# Tuning a minibinder against a BrnT family toxin

Our target is a BrnT family toxin from Spirochaetales.

Here is its sequence: MEFEWDDNKDFINTVKHGISFVETKMVFVDPLRVDIFDREHSDGEERWKVFGFAGGVLIVVSCTMDGNVIRIIFARKLTKKETEAYYYGYY

And here is the binder we start from: TWEEFAERVLAQLSGDDILDDADLEYLASLTTVLIEMFLDDFYRQGQSGAAFVAAVVAYAREQLRAYRARRAARRRVRRRRFRRLFRRRRAA

Predicted complex (target, then binder):
Amino acid sequence: MEFEWDDNKDFINTVKHGISFVETKMVFVDPLRVDIFDREHSDGEERWKVFGFAGGVLIVVSCTMDGNVIRIIFARKLTKKETEAYYYGYY
Amino acid sequence: TWEEFAERVLAQLSGDDILDDADLEYLASLTTVLIEMFLDDFYRQGQSGAAFVAAVVAYAREQLRAYRARRAARRRVRRRRFRRLFRRRRAA
């Protein structure tokens, strides 16, 4: 699989959320990750929310998937509610 | 050289006393990502190959510990949820 992203969004995400987009690659090799199709934002391309572990913390990654290419849009740490949903399987 | 780094990292990680199949599968995939992430720093900083491998191994061990904790926690929650379904909830 190949990854791409906008360098400006990567910088903003790193400053705002403390997570760089290169770090999000760890989520995609996480066997416990949860991939949720984002139907409301999937217009012309498949938008996904991917939940998994990176750098000692659970994060959510918003991305698109087109063939073997994953485009990272943003990433942030899970809230307490989202963390509970992750463990209890509410997705 | 990529394969050599990956083999050396995995050899050091597998030297731990007990790794199950799930641990090994995760570490193999994680090692590939970590080497890619840190390789530019290796060349720019002039690290020795041994220092690079040690750094990747240390980071991977931290991730393995966190992975194991998450795996155990999710199994306990899924087992509790499964038992509730057998008792009454979602039995219909």

Every structure and binding outcome we discuss is computed, and none has been measured.

## 1. Tyr26Asp and Arg70His

We begin with two substitutions in the binder, Tyr26Asp and Arg70His. Tyr26, on helix 2, rests against the target's Pro31. Arg70, on helix 3, forms a salt bridge with target Asp30, hydrogen-bonds to Tyr86 and lies against Leu32 and Phe53.

The binder is predicted to hold on far more loosely, so the starting sequence remains our working design. No reliable bound arrangement emerges. Histidine probably lacks the reach and charge to pair with Asp30, but either substitution could be responsible.

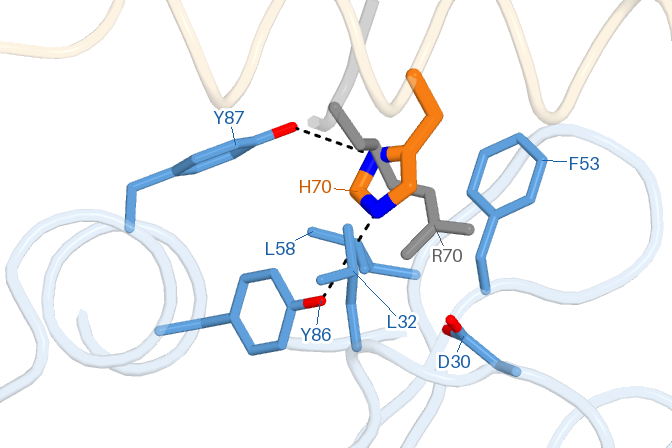
Arg70His near target Asp30, Leu32, Phe53 and Tyr86, with the old side chain gray, the new one orange and target residues blue. The close-ups each come from a single predicted structure, whose polar contacts are dashed; a bond that most other predictions lack is treated as absent in the text.

## 2. Arg80Phe

Now take Arg80Phe, farther along helix 3, where the arginine only grazes target Tyr88.

Predicted affinity turns out about the same, and we keep the arginine. The phenylalanine finds no lasting partner, although binder Arg74 picks up a contact with target Leu32. An aromatic ring presumably adds little without a surface to cover.

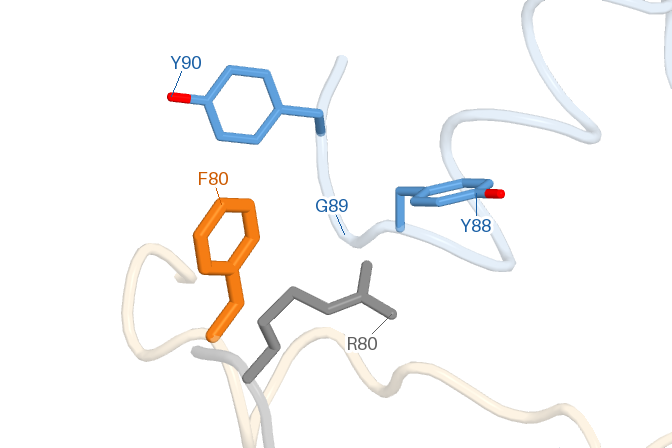
Arg80Phe near target Tyr88, Gly89 and Tyr90, with the old binder laid onto the new pose.

## 3. Tyr26Arg and Arg70Lys

With Tyr26Arg and Arg70Lys, we revisit the ring on target Pro31 and the arginine linking target Asp30 and Tyr86.

The computed verdict is a greatly impaired binder, which we set aside. It cannot be placed on the target with confidence. Lysine keeps the positive charge, so perhaps this site needs arginine's forked, hydrogen-bonding tip. Equally, losing Tyr26 could explain both this step and step 1.

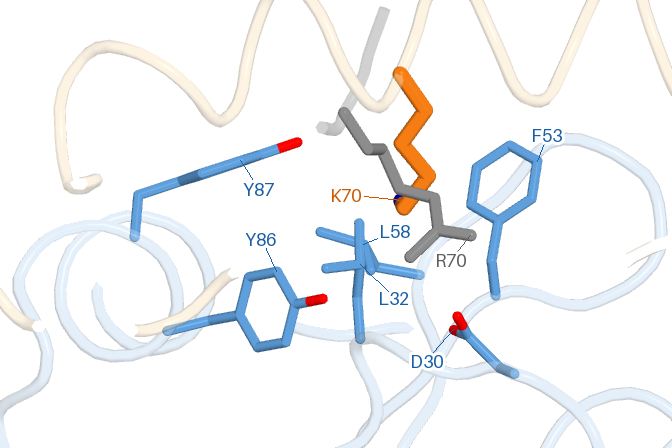
Arg70Lys among target Asp30, Leu32, Phe53 and Tyr86, with the variant laid onto the earlier design's pose.

## 4. Arg71Leu and Arg81Leu

Next come Arg71Leu and Arg81Leu, both on helix 3. Arg71 brushes target Leu32, and Arg81 hydrogen-bonds to the backbone of target Tyr88.

The complex is expected to form about as readily, and neither substitution is kept. Leu71 settles against Leu32, but Leu81 loses touch with the target, and binder Arg74 gives up its hydrogen bond to target Tyr86 and its contact with Tyr87. Gains and losses may simply cancel.

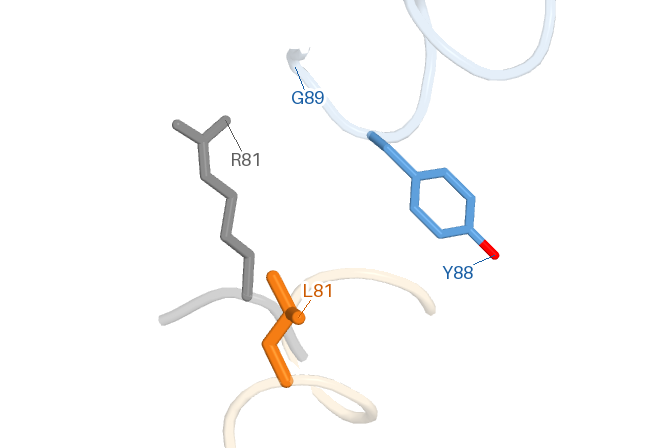
Arg81Leu beside target Tyr88 and Gly89.

## 5. Ala73Ile and Ala92Arg

Consider Ala73Ile with Ala92Arg. Ala73, on helix 3, touches target Tyr87, while Ala92, at the binder's tail, has no stable contact.

In the prediction, this binder holds on more tightly and becomes our working design. Ile73 still meets Tyr87, and Arg92 stays free. The likeliest explanation is that a larger hydrophobic side chain covers more of the tyrosine ring, though the two substitutions are not tested apart.

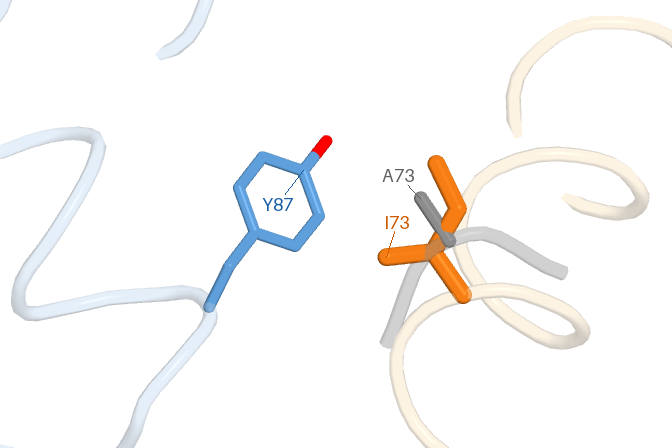
Ala73Ile beside target Tyr87.

## 6. Arg81Gln

What about Arg81Gln alone? In the working design, Arg81 now touches target Gly89 and hydrogen-bonds to its backbone.

Modelled affinity is essentially unchanged, so Arg81 stays. Glutamine makes no persistent contact, which suggests that the arginine's bond is worth little. That is common at the rim of an interface, where water competes for hydrogen bonds.

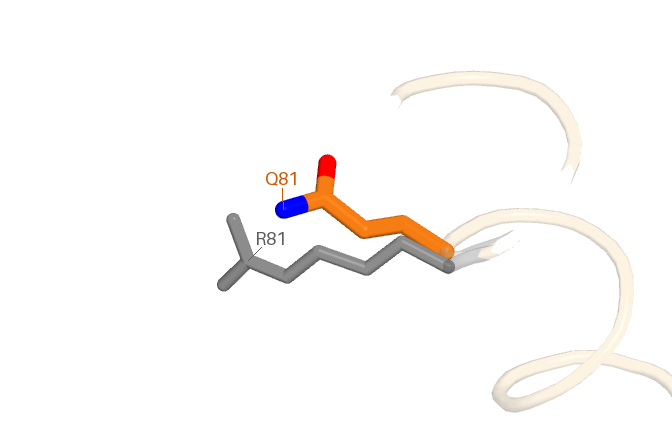
Arg81Gln, with the old binder laid onto the new pose and no target residue close enough to draw.

## 7. Arg70Val and Arg81Asp

Here we pair Arg70Val with Arg81Asp. Arg70 has its polar links to target Asp30 and Tyr86 and lies along Leu32, Phe53 and Tyr87. Arg81 reaches target Gly89.

Our predicted verdict is an impaired binder, and we keep both arginines. Val70 touches Leu32, Phe53, Tyr86 and Tyr87 but makes neither polar link, and Asp81 is disengaged. New contacts from binder Tyr26, Tyr59 and Gln63 do not make up the difference. Since position 81 tolerates glutamine, suspicion falls on losing Arg70, although aspartate's negative charge may also cost something.

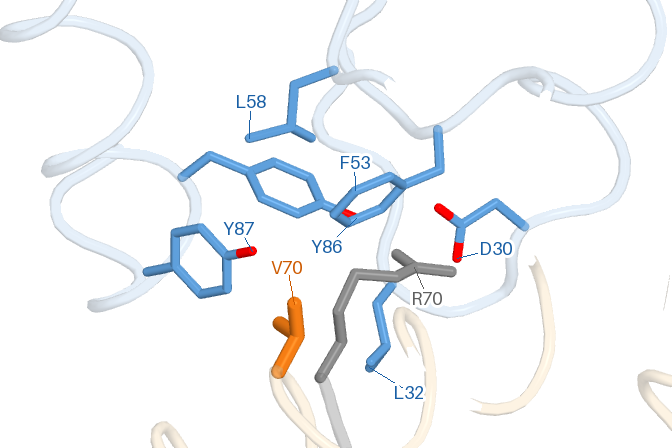
Arg70Val among target Asp30, Leu32, Phe53, Tyr86 and Tyr87.

## 8. Glu25Arg and Gln63Tyr

Now we have Glu25Arg and Gln63Tyr. Glu25, on helix 2, has no regular partner on the target, while Gln63, on helix 3, touches target Met26.

The complex is predicted to form more readily, and we carry both forward. Tyr63 lies against target Met26, Phe53 and Ala54 and hydrogen-bonds to the backbone of Gly55, while binder Tyr59 leaves Met26. Tyrosine plausibly suits this spot by offering a ring to the nonpolar patch and a hydroxyl to the backbone. Arg25 makes no lasting contact, but we cannot exclude an effect of its charge.

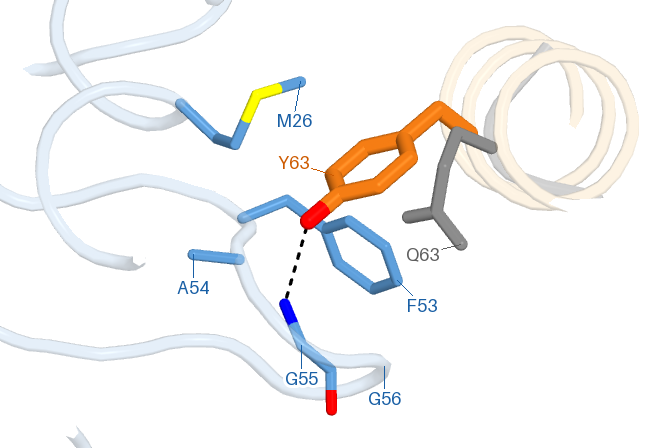
Gln63Tyr with target Met26, Phe53, Ala54 and Gly55.

## 9. Tyr63Gln and Ile73Ala

This step applies Tyr63Gln and Ile73Ala, restoring two starting residues. Tyr63 spans target Met26, Phe53, Ala54 and Gly55, and Ile73 sits on target Tyr87.

The modelled binder holds on more loosely, so the working design stands. Both restored residues merely skim the target, and binder Arg70 loses Tyr87, though binder Glu36 gains a salt bridge to target Lys25. Notice that Arg25 and Arg92 are still present, so Tyr63 and Ile73 matter at least as a pair, probably by burying more surface.

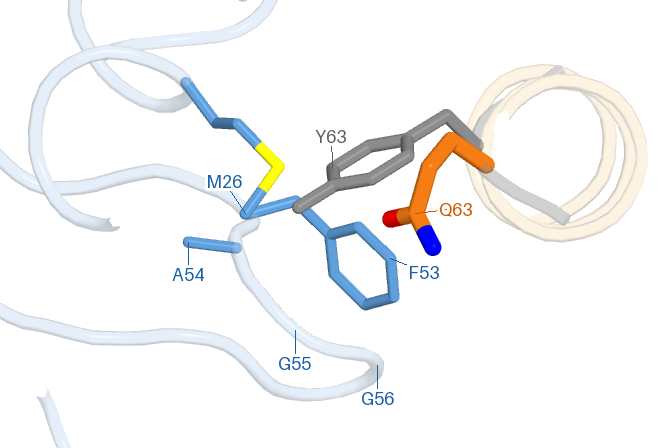
Tyr63Gln with target Met26, Phe53, Gly55 and Gly56.

## 10. Val77Ile

Val77Ile adds one carbon to a helix 3 residue that leans on target Tyr88.

Computed affinity comes out about the same, and we stay with valine. Isoleucine reaches target Tyr87 as well as Tyr88, but valine apparently already supplies the useful hydrophobic contact.

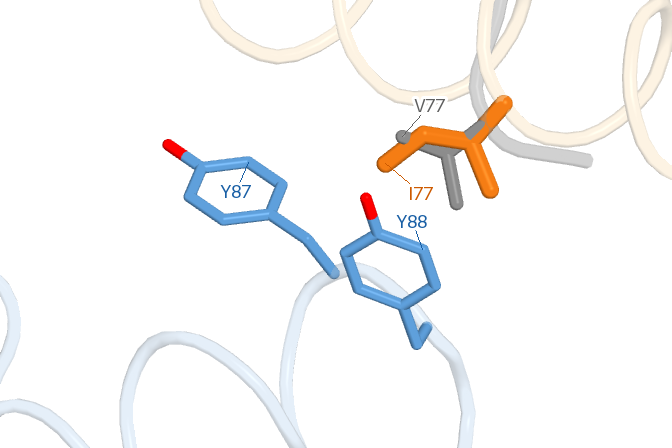
Val77Ile beside target Tyr87 and Tyr88.

## 11. Trp2Glu

Over on helix 1, Trp2Glu replaces a tryptophan that has no sustained contact with the target.

The verdict from the prediction is an improved binder, and Glu2 joins the working design. It makes no sustained contact either, so the interface doesn't explain this result. Glutamate near the start of a helix can stabilize it, but here that is only a guess.

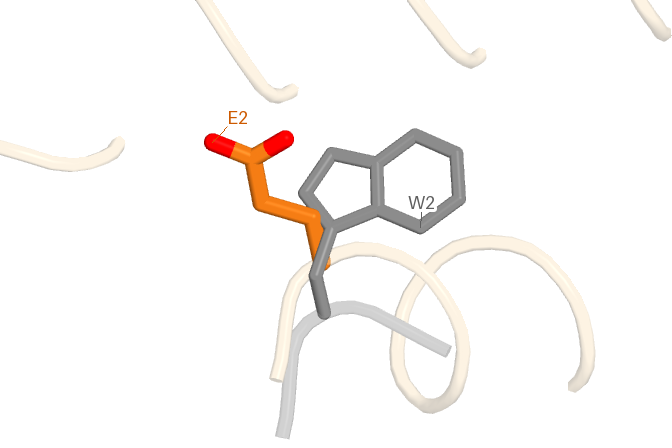
Trp2Glu, with no target residue near enough to be drawn.

## 12. Met37Ile and Glu62Ile

Let's turn to Met37Ile and Glu62Ile. Met37, on helix 2, lies against target Glu23 and Met26. Glu62, on helix 3, has no consistent target partner.

We get a complex expected to form less readily, and both substitutions are dropped. Ile37 keeps Met26 and trades Glu23 for Val22. Binder Leu30 gains contact with Met26, while binder Arg81 loses a hydrogen bond to the backbone of target Tyr88. Branched isoleucine may fit less well than flexible methionine, or losing Glu62 may affect the binder itself.

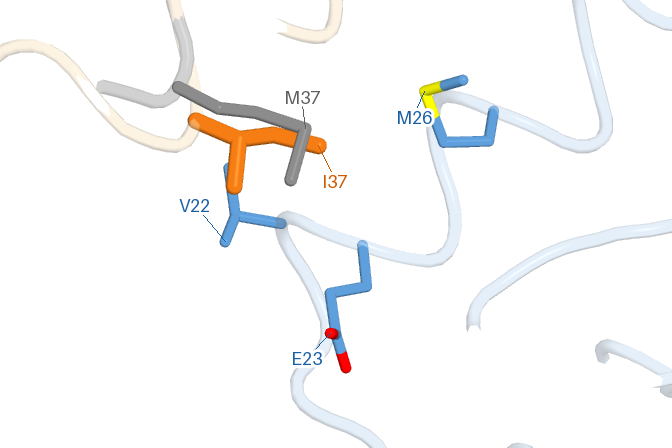
Met37Ile facing target Val22, Glu23 and Met26.

## 13. Ala66Val

Ala66Val changes a helix 3 residue whose methyl group sits against target Phe53.

This binder is predicted to hold on far more loosely, and we retain alanine. Valine touches both Phe53 and Tyr87, but the whole binder shifts. On helix 2, Tyr26 and Leu30 gain contacts, while Ser29, Val33 and Met37 lose target Val29, Met26 and Glu23, respectively. The likely lesson is that there is little room here, so extra bulk disturbs the fit elsewhere.

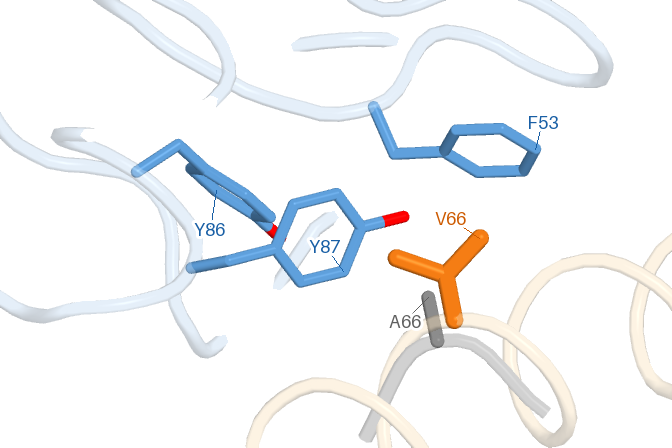
Ala66Val near target Phe53, Tyr86 and Tyr87, with the old binder laid onto the new pose.

## 14. Met37Ile and Arg74Leu

Met37Ile now comes with Arg74Leu. Met37 touches target Glu23 and Met26, and Arg74, on helix 3, hydrogen-bonds to the backbone of target Leu32.

Predicted affinity is roughly unchanged, and we adopt neither. Ile37 again meets target Val22 and Met26, while Leu74 replaces the hydrogen bond with nonpolar contacts to target Leu32 and Tyr87. Both substitutions may be neutral, or a gain at 74 may offset a loss at 37.

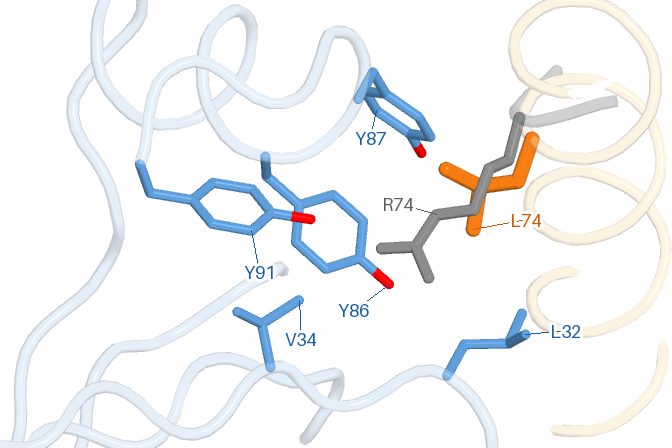
Arg74Leu among target Leu32, Val34, Tyr86 and Tyr87.

## 15. Ala66Val and Tyr67Ile

Take two neighbours on helix 3, Ala66Val and Tyr67Ile. Ala66 meets target Phe53, and Tyr67 covers target Pro31 and Leu32.

The modelled verdict is a severely impaired binder, which we leave behind. There is no trustworthy bound arrangement to inspect. Because Ala66Val alone is already very damaging, crowding may again be the cause, and we cannot tell what losing the tyrosine costs.

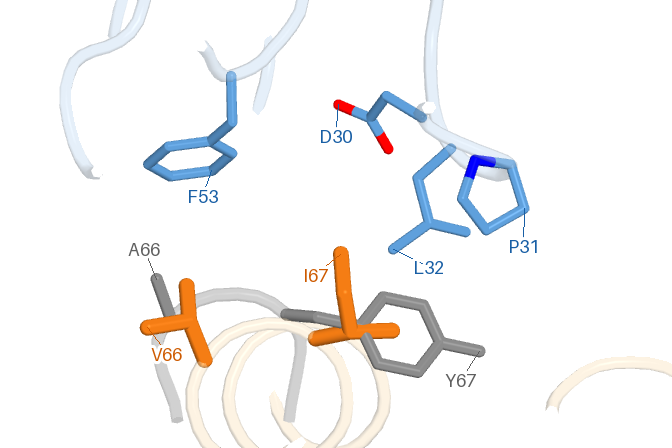
Tyr67Ile and Ala66Val near target Asp30, Pro31, Leu32 and Phe53.

## 16. Leu30Val, Val33Leu, Arg74Leu and Leu85Glu

This step combines Leu30Val, Val33Leu, Arg74Leu and Leu85Glu. On helix 2, Leu30 grazes target Met26 and Val29, and Val33 sits against Lys25, Met26 and Val29. On helix 3, Arg74 bonds to the backbone of target Leu32, and Leu85 has no regular partner.

The complex is predicted to form more readily, and we keep all four. Val30 just brushes Met26, Leu33 retains valine's partners, Leu74 meets target Leu32 and Tyr87, and Glu85 stays free. Binder Met37 loses Met26. The new leucines may fill the interface better, with glutamate suiting an exposed site, but no single substitution can take the credit.

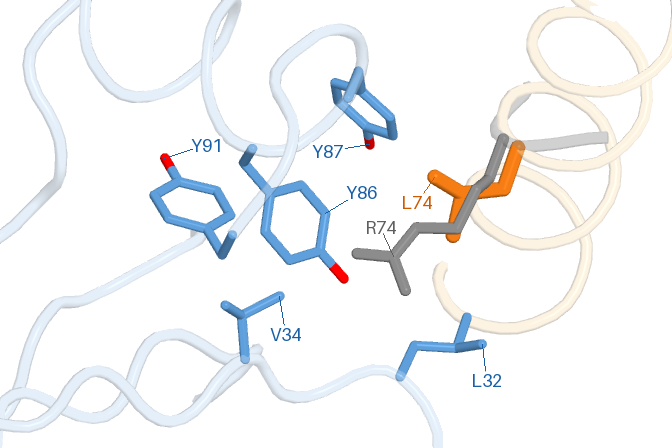
Arg74Leu with target Leu32, Val34, Tyr87 and Tyr91.

## What this target wants

Step 16 gives our best design, predicted to bind far better than the start, with a confidently modelled interface. It carries Trp2Glu, Glu25Arg, Leu30Val, Val33Leu, Gln63Tyr, Ala73Ile, Arg74Leu, Leu85Glu and Ala92Arg.

Here is its sequence: TEEEFAERVLAQLSGDDILDDADLRYLASVTTLLIEMFLDDFYRQGQSGAAFVAAVVAYAREYLRAYRARRAILRRVRRRRFRREFRRRRAR

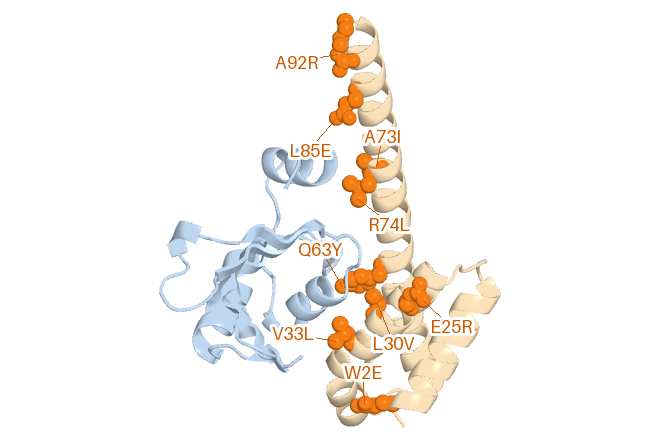
The whole final complex, with the target pale blue, the binder pale orange and side chains that differ from the start as orange spheres.

So what should you take away? The predictions favor a largely nonpolar face built from two helices. On helix 2, binder Tyr26 covers target Val29, Asp30 and Pro31, with Ser29 also meeting Val29. The hydrophobic Leu33, Leu34 and Met37 line the target helix from Val22 to Val29.

On helix 3, they favor tyrosine at 63 for target Met26, Phe53 and the Gly55 backbone, a small alanine at 66 against Phe53, and arginine at 70 for Asp30 and Tyr86. Binder Tyr67 covers target Pro31 and Leu32, and aliphatic side chains at 73, 74 and 77 meet the surface formed by Leu32, Tyr87 and Tyr88. Several of these preferences rest on combined substitutions.

The predictions argue most clearly against the extra bulk of valine at 66. They also disfavor replacing Tyr26 and Arg70 together, or shrinking Tyr63 and Ile73 together, and they show no reward for the substitutions tried at the rim positions 80 and 81.